Our target was a cyclophilin-like fold protein from Streptomyces, with this sequence: MKVALRVGDTTTQATLTDNATARAFATTLPVTVEMSDMLERELYGALPEPLPVAEKNRQTDYQAGQLVYWPPGPGLAVYYKHAGPPVPAPGMVVLGTIDGGLDAFTGHDGTAKVTIDRTG

We began with a 70-residue minibinder: SKRRVRFFRNFARQLLSAGIDADAFEEIVDNIDEEPDNPYVPAIRSYAEYLGMSVDELADRVLEFIRALQ

Backbone model:
């Protein structure tokens, strides 16, 4: 499944991962998340409701371009850079991968609204 | 530094969005050695180490922003 991420005047595309958390996330779209920059590597914002999580799918690794779910928030993050400290155990669930245009997620000093919706 | 101030503010915003107010955050920090399974404990320790601060220093700076924002 493809989704669009709109931030400011820019729209990027992501491909959702085939897991239960990503499928549940897809049922909540469209969603707008008020995000803040964390550690100059990610935009992070709270989701209104938690998503289901299989603990086996939680991981501490991440790559630039990943859309992830952090259960304790419950939160949504867009990683645009691989930097800084590792993600604490037991980690996050990867929801998808952004196909390009990561510069759209950089340089936000305050909050940025990120709207996510299905393509089509 | 301005980068550290931005981090403290944004982490405070993250905590508040998770329902963690100043009293709750103080309790997490006060019990940091007794509650290792709290999901924010490893985050607090990791951030303090990365920033070259003690946990108490980090907590004091973040609490200032939690109180200002709540």
């Amino acid at each position: 499944m493809k989704v669009a991420l709109r931030v400011g005047d820019t729209t990027t595309q992501a491909t959702l991962t085939d897991n239960a958390t990503a499928r549940a996330f897809a049922t909540t779209l469209p969603v707008t998340v008020e995000m803040s920059d964390m550690l100059e590597r990610e935009l992070y914002g709270a989701l209104p409701e938690p998503l289901p999580v299989a603990e086996k799918n939680r991981q501490t690794d991440y790559q630039a371009g990943q859309l992830v779910y952090w259960p304790p928030g419950p939160g949504l993050a867009v990683y645009y850079k691989h930097a800084g400290p590792p993600v604490p155990a037991p980690g996050m669930v990867v929801l998808g991968t952004i196909d390009g245009g990561l510069d759209a997620f950089t340089g936000h000093d305050g909050t940025a609204k990120v709207t996510i919706d299905r393509t089509g | 530094s301005k980068r550290r101030v931005r981090f403290f503010r944004n982490f405070a915003r993250q905590l508040l969005s998770a329902g963690i107010d100043a009293d709750a955050f103080e309790e997490i920090v006060d019990n940091i050695d007794e509650e290792p399974d709290n999901p924010y404990v490893p985050a607090i320790r990791s951030y303090a180490e990365y920033l070259g601060m003690s946990v108490d220093e980090l907590a004091d700076r973040v609490l200032e922003f939690i109180r200002a924002l709540q």

The site combined target strands, carrying S36, D37, M38, Y44 and W70, with loops that supplied L39, the acidic E40 and D109, and several prolines, including P72, P85 and P88. From the binder's first helix, R3 and R6 formed salt bridges with target E40, F7 and F11 lay against target M38, and Q14 met target Y44. From its third helix, Y40 rested on target W70, P42 on target P88, and Y47 and Y50 on target L39.

Keep in mind that every structure and binding change here was predicted by computer, and none was observed. Each variant was compared with the parent sequence, meaning the best design up to that point.

Let's begin in the binder's first helix with Q14M, which was predicted to impair binding severely. The glutamine had rested on target Y44. With methionine, the binder sat in a different pose, and the new side chain met target W70, P72 and the loop from P88 to G91. Those extra partners belonged to a rearranged complex and did not signal a better fit.

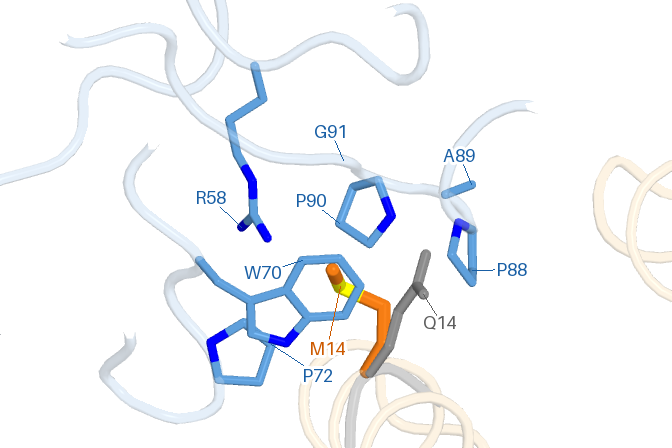
Q14M near target W70, P72 and P88 to G91, with the parent laid onto the variant's pose, the old side chain in gray, the new one in orange and target residues in blue. Dashes in these pictures mark polar contacts in a single prediction; the text counts only contacts that most of the models share.

In the third helix, Y50D made a far poorer predicted binder. The tyrosine had spanned target L39, G84 and P85, and with aspartate the model could not place the binder reliably. A short, charged side chain was probably a poor substitute for a ring on this largely nonpolar patch.

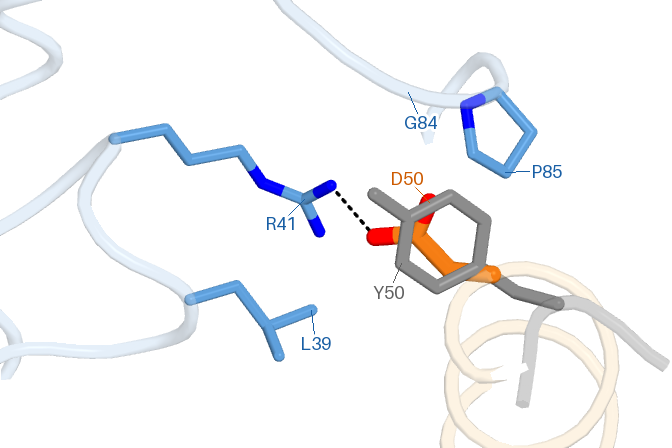
Y50D beside target L39, R41, G84 and P85.

One helical turn away, the Y47W variant was predicted to bind worse. Tryptophan kept the tyrosine's contact with target L39 and also reached target R41 and P85. Elsewhere, binder Q14 gained contacts with target S36 and M38, while binder F11 lost its hold on that methionine. The larger ring may have shifted the neighboring packing.

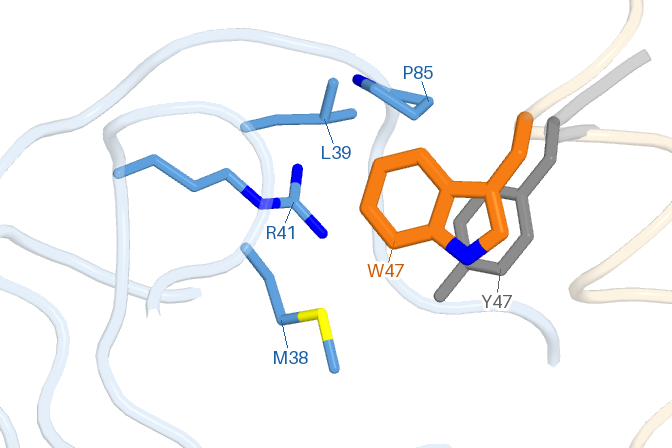
Y47W among target M38, L39, R41 and P85.

For Y50K, the predicted effect was strongly negative. The ring that had covered target L39, G84 and P85 was gone, and no dependable complex emerged. With both charges faring badly here, the likelier problem was the loss of a broad packing surface.

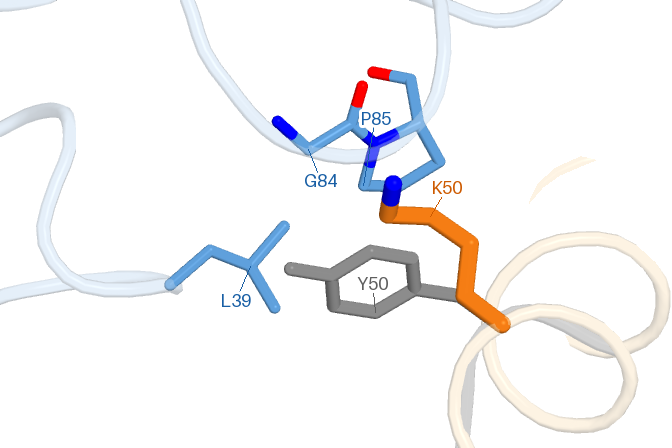
Y50K laid onto the parent's pose, with target L39, G84 and P85.

Back in the first helix, F11N was predicted to impair binding. Asparagine still touched target M38, as phenylalanine had, and binder Q14 gained hydrogen bonds to target S36 and the backbone of target Y44. Apparently these did not make up for losing an aromatic ring, often a good partner for methionine.

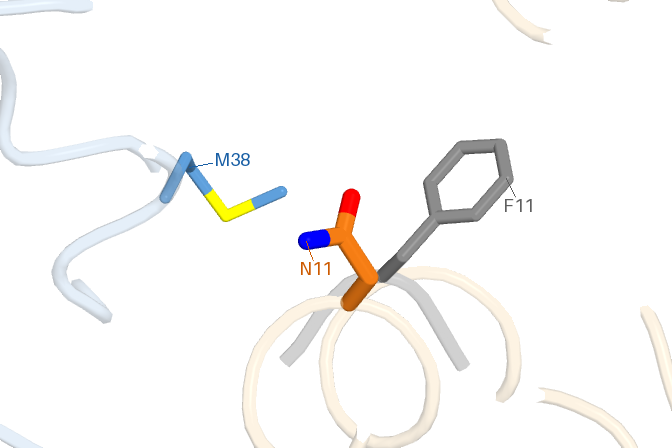
F11N next to target M38.

At the same position, F11L left the design much less likely to bind, by the model. Where phenylalanine had lain against target M38, there was now no trustworthy arrangement to inspect. Notice that nonpolar leucine fared worse than polar asparagine, an order that the contacts did not explain.

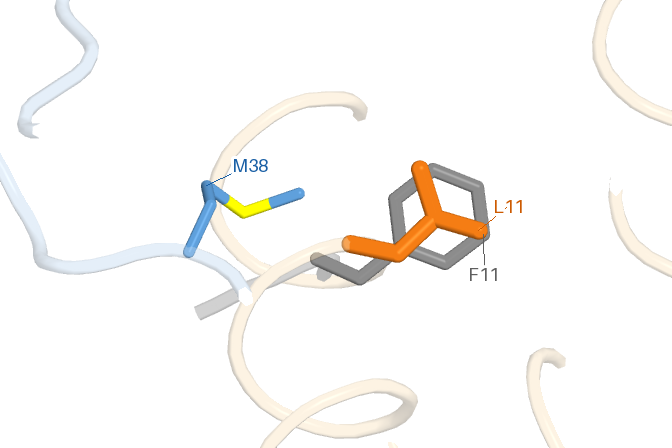
F11L shown with target M38.

The F7V variant was predicted to bind much worse. Phenylalanine had covered target M38 and L39, and with valine the binder's placement became uncertain. Valine was probably too short to cover the same ground, and its branched shape is also less suited to a helix.

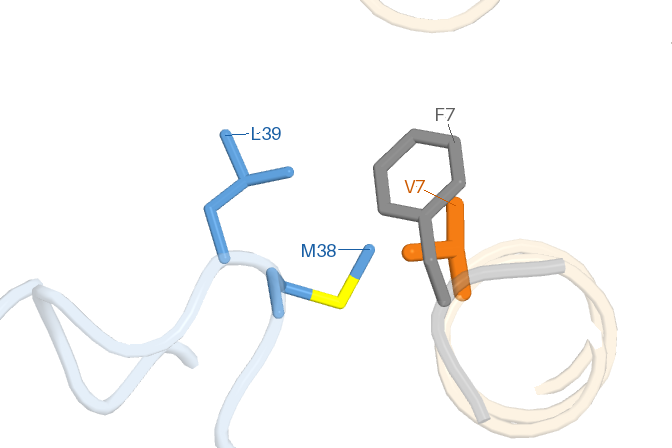
F7V alongside target M38 and L39.

Y50T was predicted to impair binding greatly. Threonine kept the contact with target P85 but no longer reached L39 or G84. The losses spread, as binder F11, R13 and Y40 parted from target M38, T111 and W70, respectively, although binder Q14 gained contacts. Since threonine is uncharged, this again suggested that the ring's reach mattered.

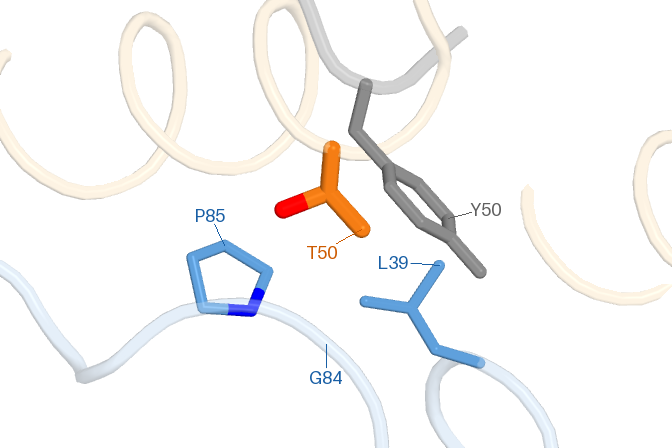
Y50T with target L39, G84 and P85.

Y40F, still made on the starting design, was predicted to improve binding. Without its hydroxyl, the ring stayed on target W70 and also met target P72. Nearby, binder P42 gained contact with target A89, and binder A43 with target P88. Removing a polar group may have let this part of the helix settle closer to the nonpolar surface. This variant became the parent sequence.

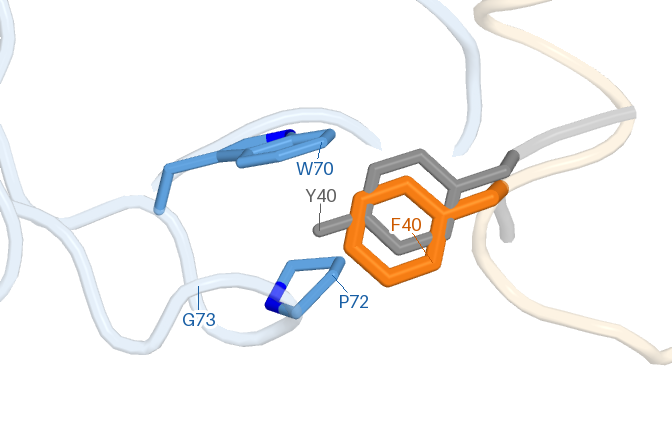
Y40F near target W70, P72 and G73.

On that background, P42R gave a better predicted binder. Proline had leaned on target A89, whereas arginine lay against target P88 and hydrogen-bonded to the backbone of A89. A proline-rich loop offers both nonpolar rings and backbone carbonyls, which plausibly suited a long side chain ending in hydrogen-bond donors. The parent sequence now carried Y40F and P42R.

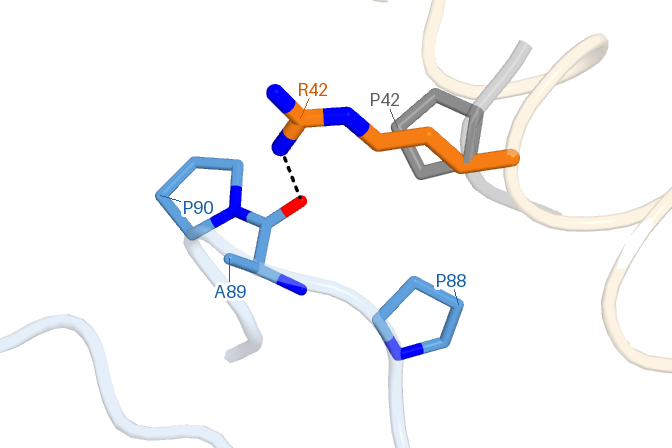
P42R beside target P88, A89 and P90.

A turn further along, S46R had a strongly negative predicted effect. Serine had only grazed target P85, P86 and P88, and with arginine the model found no convincing way to seat the binder. There may have been too little room for a large, charged group at this point on the loop.

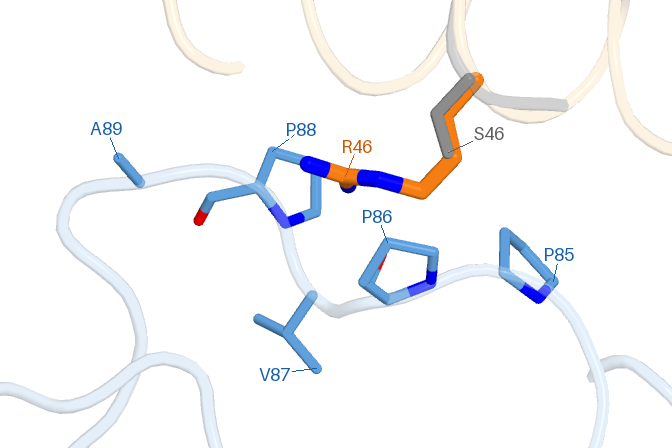
S46R laid onto the parent's pose, with the target loop from P85 to A89.

With F40N, the design was far less likely to bind, according to the model. Phenylalanine had nestled against target W70 and P72, while asparagine yielded no reliable complex. Taken with Y40F, this suggested that the patch preferred a nonpolar ring, and that a small amide could not stand in for one.

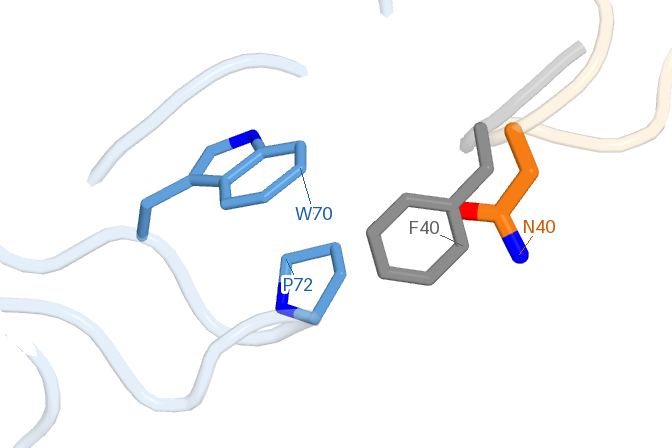
F40N laid onto the parent's pose, near target W70 and P72.

A43G left predicted binding about the same. Alanine had just brushed target P88, and glycine did likewise, so the methyl group seemed to contribute little. The mutation was not carried forward.

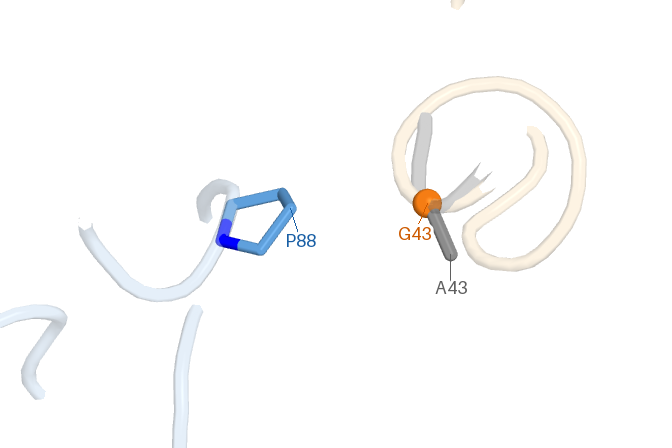
A43G next to target P88.

For Q14L, the predicted effect was roughly neutral. Leucine kept glutamine's contact with target Y44 and added target W70, with no evident benefit, so the parent sequence retained glutamine. The amide therefore seemed dispensable here. The contacts did not explain why methionine, tried on an earlier parent, had changed the pose.

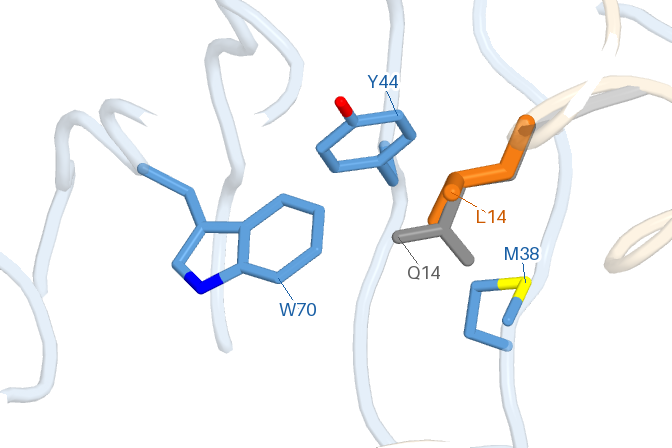
Q14L among target M38, Y44 and W70.

F11V produced a much poorer predicted binder. With the ring that had rested on target M38 replaced by valine, the model could not settle on a bound arrangement. As with leucine, being hydrophobic was apparently not enough at this position.

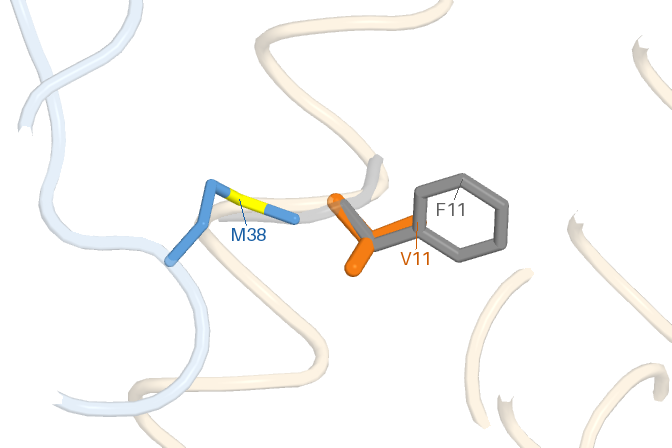
F11V laid onto the parent's pose, beside target M38.

The A43L variant was predicted to bind better. Where alanine had scarcely reached target P88, leucine pressed against both that proline and target W70. This fit the glycine result, if alanine had left a gap: trimming it cost little, while a larger nonpolar side chain could fill the space. The mutation was kept.

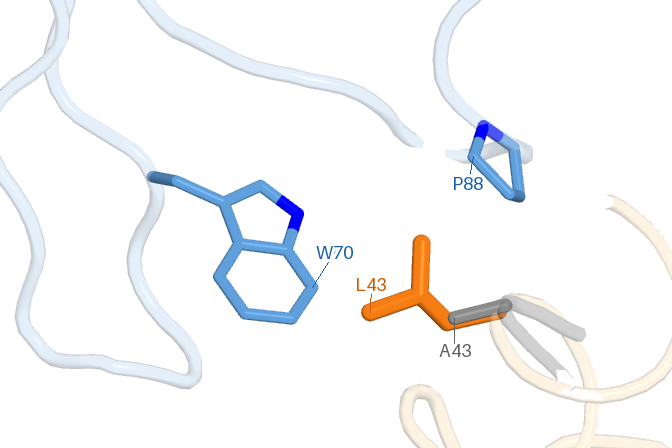
A43L with target W70 and P88.

That brings us to the best design overall, which combined Y40F, P42R and A43L: SKRRVRFFRNFARQLLSAGIDADAFEEIVDNIDEEPDNPFVRLIRSYAEYLGMSVDELADRVLEFIRALQ

It was predicted to bind far better than the starting design, and its interface was modelled with confidence.

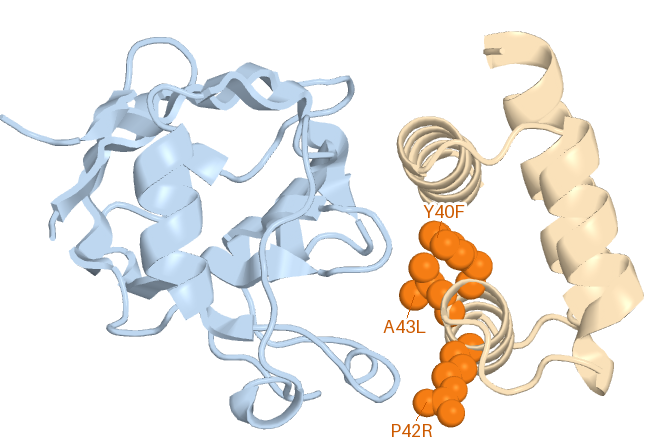
The whole final complex, with the target in pale blue, the binder in pale orange and the side chains introduced by Y40F, P42R and A43L as orange spheres.

So what did this target want from a binder? The predictions favored aromatic side chains around target M38 and L39: phenylalanine at binder positions 7 and 11, and tyrosine at 47 and 50. Along the first helix, the best design also retained salt bridges from R3 and R6 to target E40, and hydrogen bonds from R9 and N10 to the target backbone, though no mutation tested them. Toward target W70, P72 and P88, the model preferred a nonpolar ring at binder position 40, leucine at 43, and an arginine at 42 that could reach the backbone of target A89. Position 14 accepted glutamine or leucine.

The predictions argued against smaller, nonaromatic replacements at binder positions 7, 11, 40 and 50, and against tryptophan at 47, arginine at 46 and methionine at 14. Touching more target residues was no guarantee of progress. What the model favored was preserving the aromatic cluster while fitting the third helix more closely to the target's tryptophan and prolines.